# An antibody Fv against a YCII-related domain-containing protein

The target is a YCII-related domain-containing protein, possibly just one domain of it. Its site is mostly helical and rich in arginine, with neighboring loop and strand residues.

Target sequence: MYYALFYDYVPGILERRGPFRPGHLDLVRAHHERGELLMAGAWGEPVDGALFIFKADGPETIEAFVESDPYVKNGLVVAHRIRQWNVVTGGGEQ

Starting Fv: VH: QVQLQESGPGLVKPSETLSLTCSISGVSMSGYYWSWIRQSPGKGLEWIGYIFSSGTTFYNPSLKSRLTISVDTSKNQFSLKITSVTAADTAVYYCASFTDSTYDAFQYWGQGTPVTVSS VL: EIVLTQSPATLSVSPGGRASLSCRASQSVMNLLSWYQQKPGQAPRLVIYGASNRATDISPRFSGSRSGTDFNLTISRMQSGDFAVYFCQQSFSDSITFGQGTKLEIK

A model of the two together, with the target as the first chain:
């Protein structure tokens, strides 16, 4: 199953993330290497949010990612949403 | 257009302080990583550090104990100081800048200023 | 520290030919890898960012690709202005690092 994780960031995230960026990117890399996280990126100018695309058996994998994320633990994420994503094209449709 | 220009002494004596300034035109300083990068003879490029308009800094750990990067938003400038210099600090020094929109890639560069550490 | 190893150190290519430059990261940097062109006496110029995105005003003759920790810069139909030194750069870690460079020279 595919899941979309949305983050809404605090104002000034570009500067404020500095101490926590290594832990955040290591978490992203680890989930990607396990085949769980397919895509991750940010948006906005200035940056104000992010999207993470997961393939997992349930939302628990995404919930564990959020709980472990230094950005979340240190108050940089104002809100997050986990949505099951019903893919009609792309992904692993082969 | 964003333009960057380095200035400062081209010759510094060993054990003294290297001091450079980068003047910025064409943009407000907020929303950018304002960075120093050097290129030594026979070596590649080495990132020194960056600063935000707020004054928050990030330094290359190998140089951190000798570095100060400062910002003066009223002059649209940021500066570099390296204390206790040696011949190993001889390089061309660049100021450079980026936003997140280029994946932390340096889109804007000054022309570079050569600095020689010699008695 | 993430080490970027470029190969070859020097590559000779005839005008109109095709160049392929390699950059290998010592660990995964995801897509946070960029390529720069530097001509003698000039500052580096951004060519590719995010592994495969061309920078503003860069010819479509330039392309970047990634396979795991291996990254390539390809230049097709080489022109005189393409002969330069090329550097890769990663921004995955807090300590930004550059490769040692590949000199692309006329054959």
């Amino acid at each position: 199953m595919y899941y979309a994780l949305f983050y809404d960031y605090v104002p000034g995230i570009l500067e404020r993330r500095g101490p926590f960026r290594p832990g955040h990117l290591d978490l992203v890399r680890a989930h990607h290497e396990r085949g769980e996280l397919l895509m991750a990126g940010a948006w906005g100018e200035p940056v104000d949010g992010a999207l993470f695309i997961f393939k997992a058996d349930g939302p628990e994998t995404i919930e564990a990612f959020v709980e472990s994320d230094p950005y979340v633990k240190n108050g940089l994420v104002v809100a997050h949403r986990i949505r099951q994503w019903n893919v009609v094209t792309g992904g692993g449709e082969q | 257009q964003v333009q960057l220009q380095e200035s400062g002494p081209g010759l510094v004596k060993p054990s003294e302080t290297l001091s450079l300034t980068c003047s910025i035109s064409g943009v407000s300083m907020s929303g950018y990583y304002w960075s120093w990068i050097r290129q030594s003879p026979g070596k590649g490029l080495e990132w020194i550090g960056y600063i935000f308009s707020s004054g928050t800094t990030f330094y290359n750990p190998s140089l951190k104990s000798r570095l100060t990067i400062s910002v003066d938003t009223s002059k649209n400038q940021f500066s570099l100081k390296i204390t206790s210099v040696t011949a190993a600090d001889t390089a061309v020094y660049y100021c450079a800048s980026f936003t997140d929109s280029t994946y932390d890639a340096f889109q804007y560069w000054g022309q570079g200023t050569p600095v020689t550490v010699s008695s | 520290e993430i080490v970027l190893t470029q190969s070859p150190a020097t590559l000779s290519v005839s005008p109109g030919g095709r160049a392929s430059l390699s950059c290998r990261a010592s660990q995964s940097v995801m897509n946070l890898l960029s390529w720069y062109q530097q001509k003698p006496g000039q500052a580096p110029r951004l060519v590719i960012y995010g592994a495969s995105n061309r920078a503003t005003d860069i010819s479509p003759r330039f392309s970047g690709s990634r396979s795991g920790t291996d990254f390539n810069l390809t230049i097709s139909r080489m022109q005189s202005g393409d002969f330069a030194v090329y550097f890769c750069q990663q921004s995955f870690s807090d300590s930004i690092t550059f490769g040692q460079g590949t000199k692309l020279e006329i054959k």

Numbering is sequential along each chain and follows no antibody scheme. Each step alters the baseline, the best design so far. All structures and binding outcomes are computational estimates, and none has been measured.

## CDR-H3 and the light chain at the arginines

Step 1. After heavy-chain D104E and light-chain F92Y, the binder is predicted to bind far more loosely. In the baseline, D104 forms salt bridges with target R17 and R21, while F92 lies against target L25 and R29 and hydrogen-bonds to R21 through its backbone. The variant cannot be placed reliably, and this step cannot separate the changes.

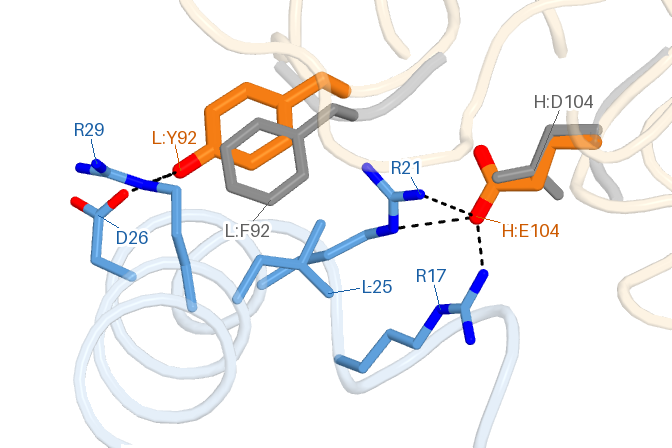
Light-chain F92Y and heavy-chain D104E near target R17, R21, L25, D26 and R29, with old side chains gray, new ones orange and target residues blue. In every panel, a dashed line is a polar contact in that particular model; the text counts only contacts that most of the models share.

Step 2. Calculations indicate that light-chain S28P disfavors complex formation. Proline still touches target R29 but loses serine's backbone hydrogen bond to it, perhaps because the ring constrains CDR-L1.

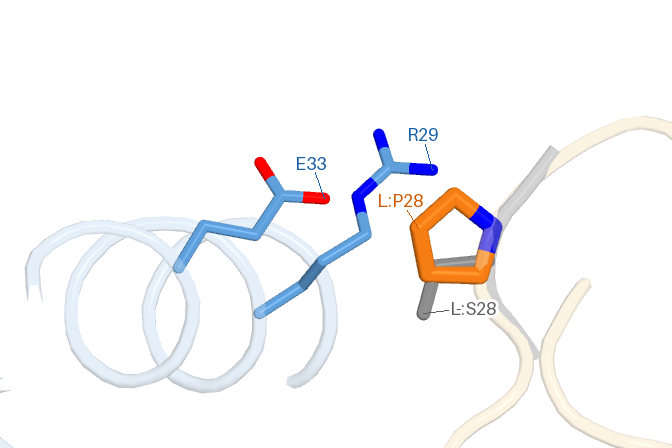
Light-chain S28P with target R29 and E33.

Step 3. With heavy-chain G31S and light-chain S91L, the target is expected to find the binder a looser partner. Position 31 still only grazes target L14, and position 91 keeps its backbone bond to target R21. Light-chain F92 loses its bond to R21, while heavy-chain T56 and D100 lose packing against target E15 and L14, respectively. Either change could be responsible.

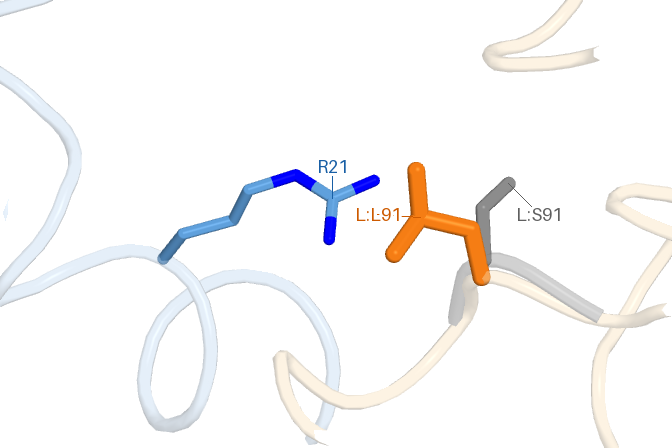
Light-chain S91L with target R21.

Step 4. Heavy-chain D104E alone has higher predicted affinity and joins the baseline. Glutamate keeps the salt bridges to target R17 and R21, and its extra reach may let CDR-H3 settle better. Heavy-chain S101 replaces D100 against target L14 and gains a backbone bond to R17. The loss in step 1 therefore probably comes from F92Y, alone or in combination.

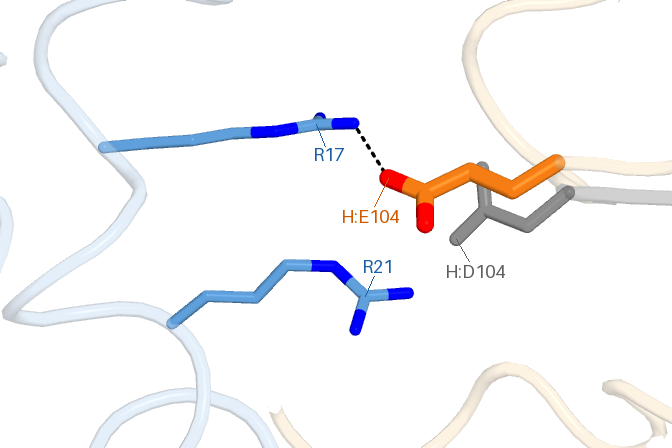
Heavy-chain D104E with target R17 and R21.

## The light chain at target P22 and R29

Step 5. Light-chain D94Y is predicted to make a much worse binder. Aspartate rests against target P22, whereas the tyrosine variant has no dependable modelled position on the target. The ring may be too bulky here.

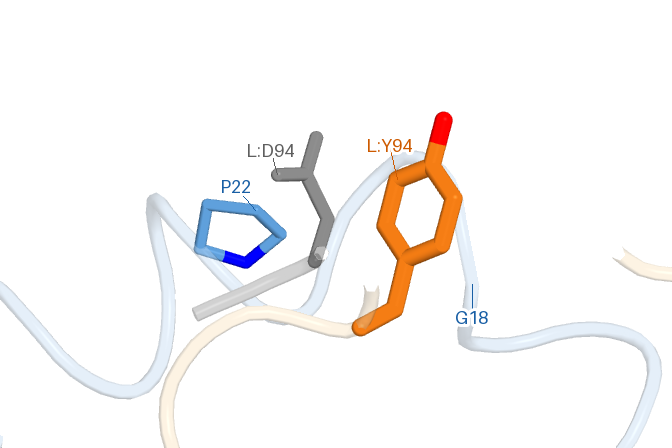
Light-chain D94Y with target G18 and P22.

Step 6. After light-chain Q27E, the binder is predicted to bind tighter, and the change is kept. Glutamine's hydrogen bond to target R29 becomes a salt bridge. Glutamate has nearly the same shape, so the gain plausibly comes from its charge.

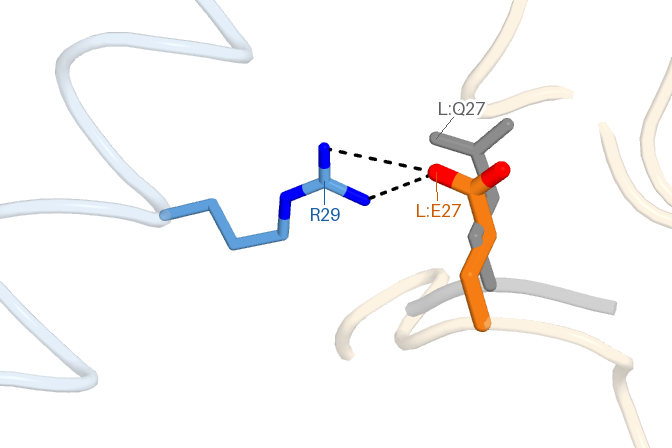
Light-chain Q27E with target R29.

## CDR-H2 at target L14, E15 and G18

Step 7. Calculations indicate that heavy-chain F58Y is roughly neutral toward complex formation. Either ring covers target G18, whose lack of a side chain allows a close approach. The hydroxyl adds no bond, and the baseline keeps phenylalanine.

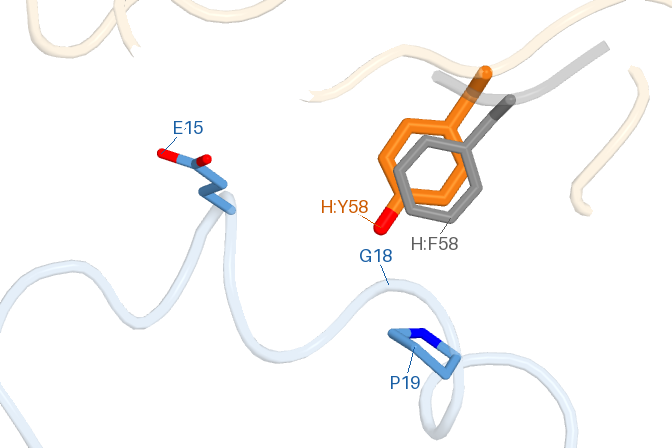
Heavy-chain F58Y with target E15, G18 and P19.

Step 8. Heavy-chain F52A is expected to give the target a looser partner. Phenylalanine contacts target L14 and E15, but alanine reaches only E15. Losing hydrophobic cover over L14 is the likely cost.

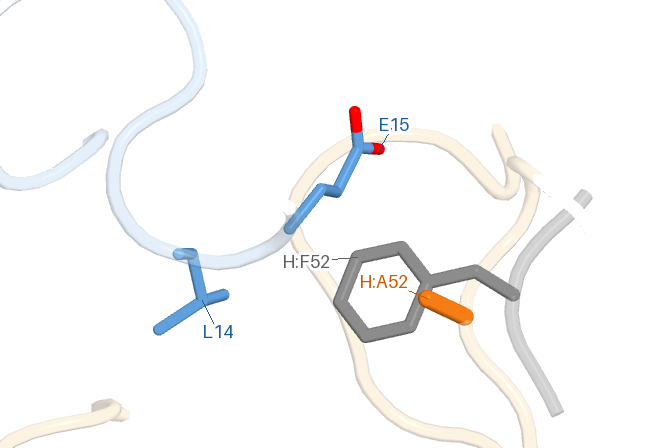
Heavy-chain F52A with target L14 and E15.

Step 9. Heavy-chain F52R has far lower predicted affinity. Arginine keeps contact with target L14 and E15 and adds a salt bridge to E15, and heavy-chain D100 gains contact with target V47. However, heavy-chain Y33 loses its packing against L14 and its hydrogen bond to that residue's backbone, while heavy-chain T56 loses packing against E15. A long, charged side chain seems to disrupt more than its salt bridge repays.

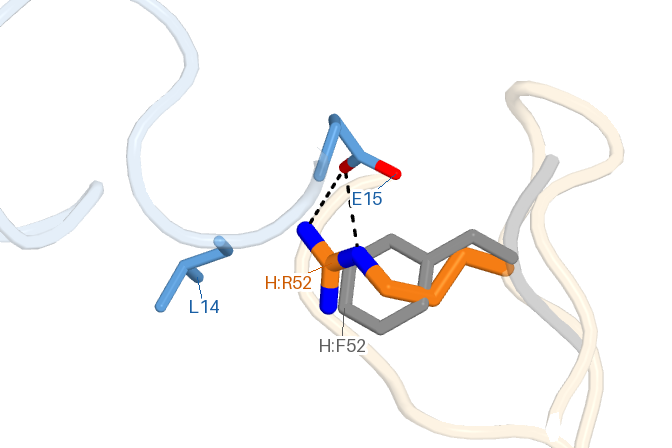
Heavy-chain F52R with target L14 and E15, with the old binder superimposed on the new pose.

## CDR-L3 and CDR-L1 from target G18 to R29

Step 10. Light-chain S91E is predicted to be a neutral change and is not kept. Glutamate retains the backbone bond to target R21 and adds a salt bridge, while light-chain L32 gains contact with target L25. Light-chain F92 loses its backbone bond to R21, which may offset those gains.

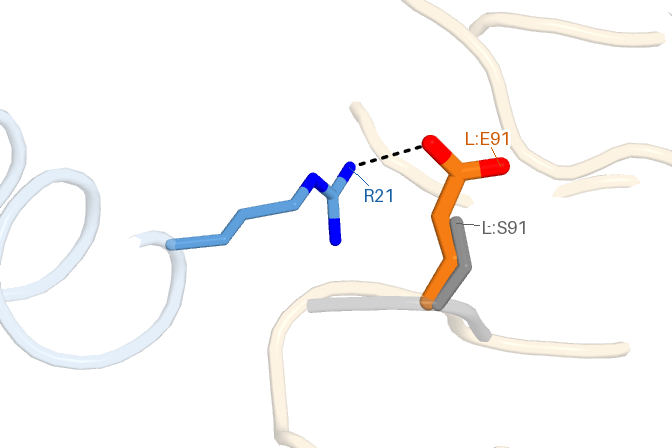
Light-chain S91E with target R21.

Step 11. After light-chain S93M, the binder is predicted to bind more loosely. Serine only brushes target R21, whereas methionine rests against target P22. Heavy-chain T56 meanwhile loses its hydrogen bond and packing with target E15, suggesting that the larger side chain shifts the Fv.

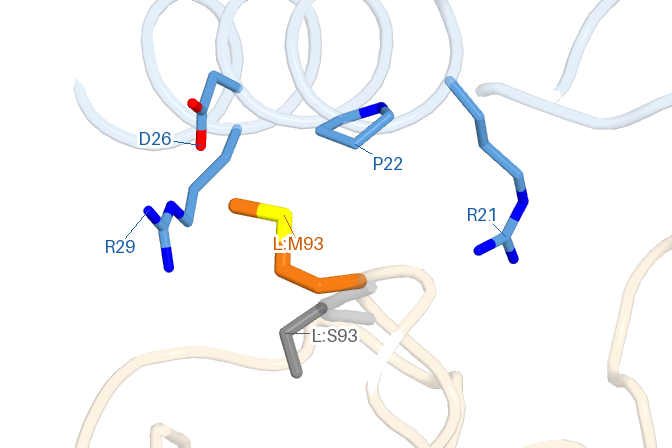
Light-chain S93M with target R21, P22, D26 and R29.

Step 12. Calculations indicate that light-chain D94N has little effect on complex formation, so aspartate stays. Asparagine preserves the contact with target P22 and adds a hydrogen bond to the backbone of target G18. Together with D94Y, this suggests that size matters more than charge here.

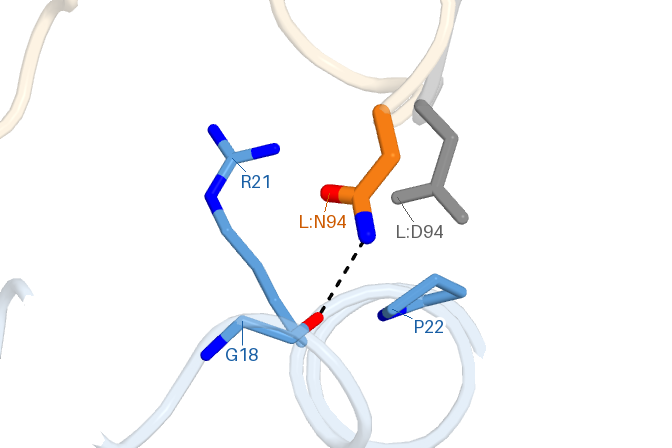
Light-chain D94N with target G18, R21 and P22.

Step 13. With light-chain S28T, the target is expected to find the binder a much looser partner. Like proline, threonine touches target R29 but loses the backbone bond, and heavy-chain S101 also loses contact with target L14. Both replacements restrict the backbone more than serine does, which may matter, though the contacts do not fully explain so large a drop.

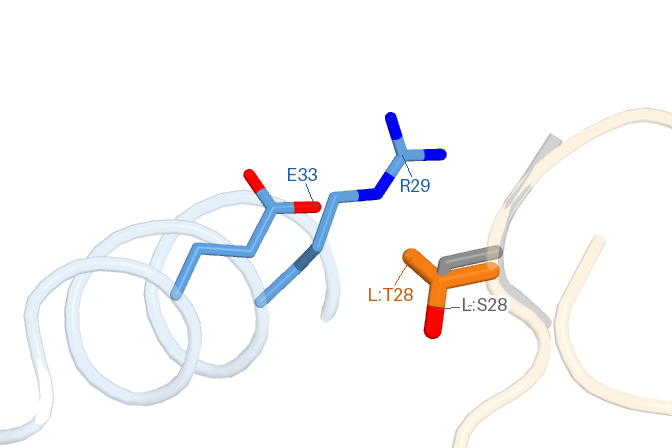
Light-chain S28T with target R29 and E33.

## The heavy-chain loops and light-chain position 91

Step 14. Heavy-chain Y32R with heavy-chain F52L has higher predicted affinity, and both enter the baseline. Neither residue at position 32 contacts the target consistently, while leucine preserves the hydrophobic contact with target L14 and the packing against E15. Heavy-chain S101 gains backbone and side-chain hydrogen bonds to target E45. Less favorably, heavy-chain D100 approaches the like-charged E45, and heavy-chain T56 loses packing against E15. The new bonds may explain the gain, but neither change can be credited alone.

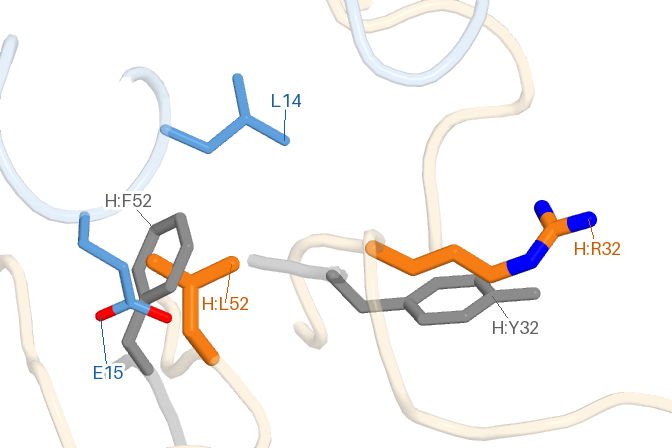
Heavy-chain F52L and Y32R with target L14 and E15.

Step 15. Heavy-chain F58Y is expected to be neutral on this baseline too, and is left out. The ring still lies over target G18, with no new bond from the hydroxyl.

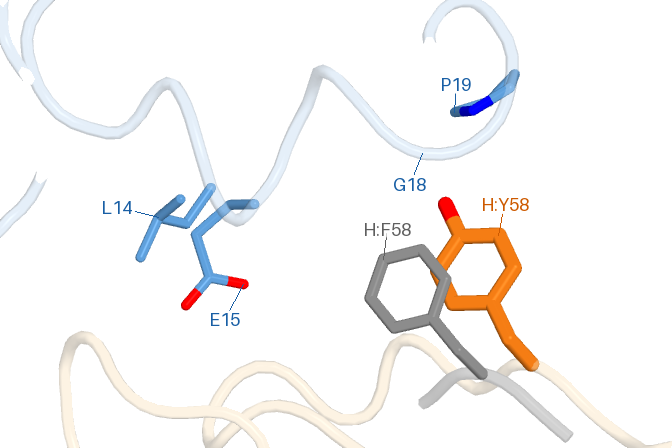
Heavy-chain F58Y with target L14, E15, G18 and P19.

Step 16. After heavy-chain T56S and light-chain S91V, the binder is predicted to bind more loosely, so neither is kept. Threonine hydrogen-bonds to target E15, whereas serine hardly reaches it. Valine keeps the backbone bond to target R21. The lost E15 bond is a plausible cause, but the changes are not separated.

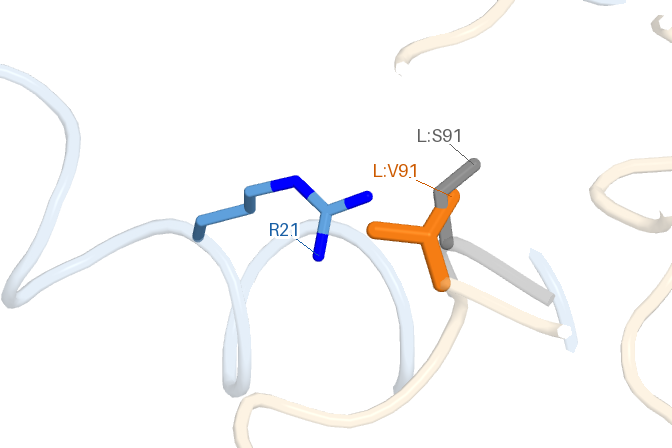
Light-chain S91V with target R21.

## The resulting interface

The best design comes from step 14 and carries heavy-chain Y32R, F52L and D104E with light-chain Q27E. It is predicted to bind far better than the starting Fv, with a confidently modelled interface.

Final Fv: VH: QVQLQESGPGLVKPSETLSLTCSISGVSMSGRYWSWIRQSPGKGLEWIGYILSSGTTFYNPSLKSRLTISVDTSKNQFSLKITSVTAADTAVYYCASFTDSTYEAFQYWGQGTPVTVSS VL: EIVLTQSPATLSVSPGGRASLSCRASESVMNLLSWYQQKPGQAPRLVIYGASNRATDISPRFSGSRSGTDFNLTISRMQSGDFAVYFCQQSFSDSITFGQGTKLEIK

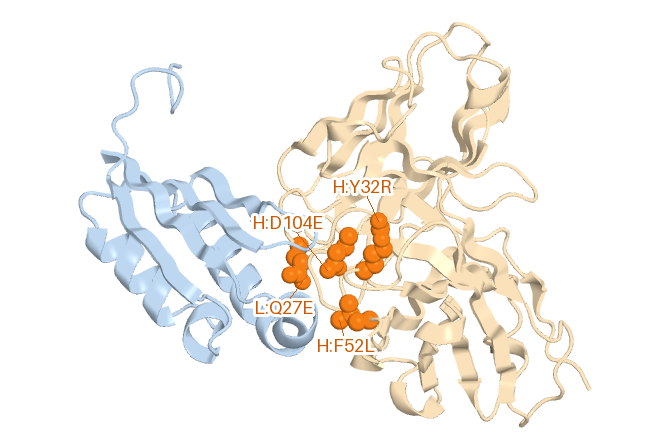
The final complex, with the target pale blue, the binder pale orange and side chains that differ from the start as orange spheres.

The predictions favor acidic partners for the target's arginines: glutamate at heavy-chain 104 for R17 and R21, and at light-chain 27 for R29. Around target L14, they favor a substantial hydrophobic residue, leucine or phenylalanine, at heavy-chain 52, alongside heavy-chain Y33. Heavy-chain hydroxyls supply hydrogen bonds, from S54 and T56 to target E15 and from S101 to target E45, while either phenylalanine or tyrosine at heavy-chain 58 covers target G18.

On the light chain, the predictions favor serine at 28 for its backbone bond to target R29, and aspartate or asparagine at 94 beside target P22. M30 and F92 provide nonpolar contact along target L25, V28 and R29.

They disfavor alanine or arginine at heavy-chain 52, proline or threonine at light-chain 28, methionine at light-chain 93, and tyrosine at light-chain 94 and probably 92. Leucine and valine at light-chain 91 are suspect, but appear only in paired changes. An added salt bridge seems to help only when the surrounding contacts survive.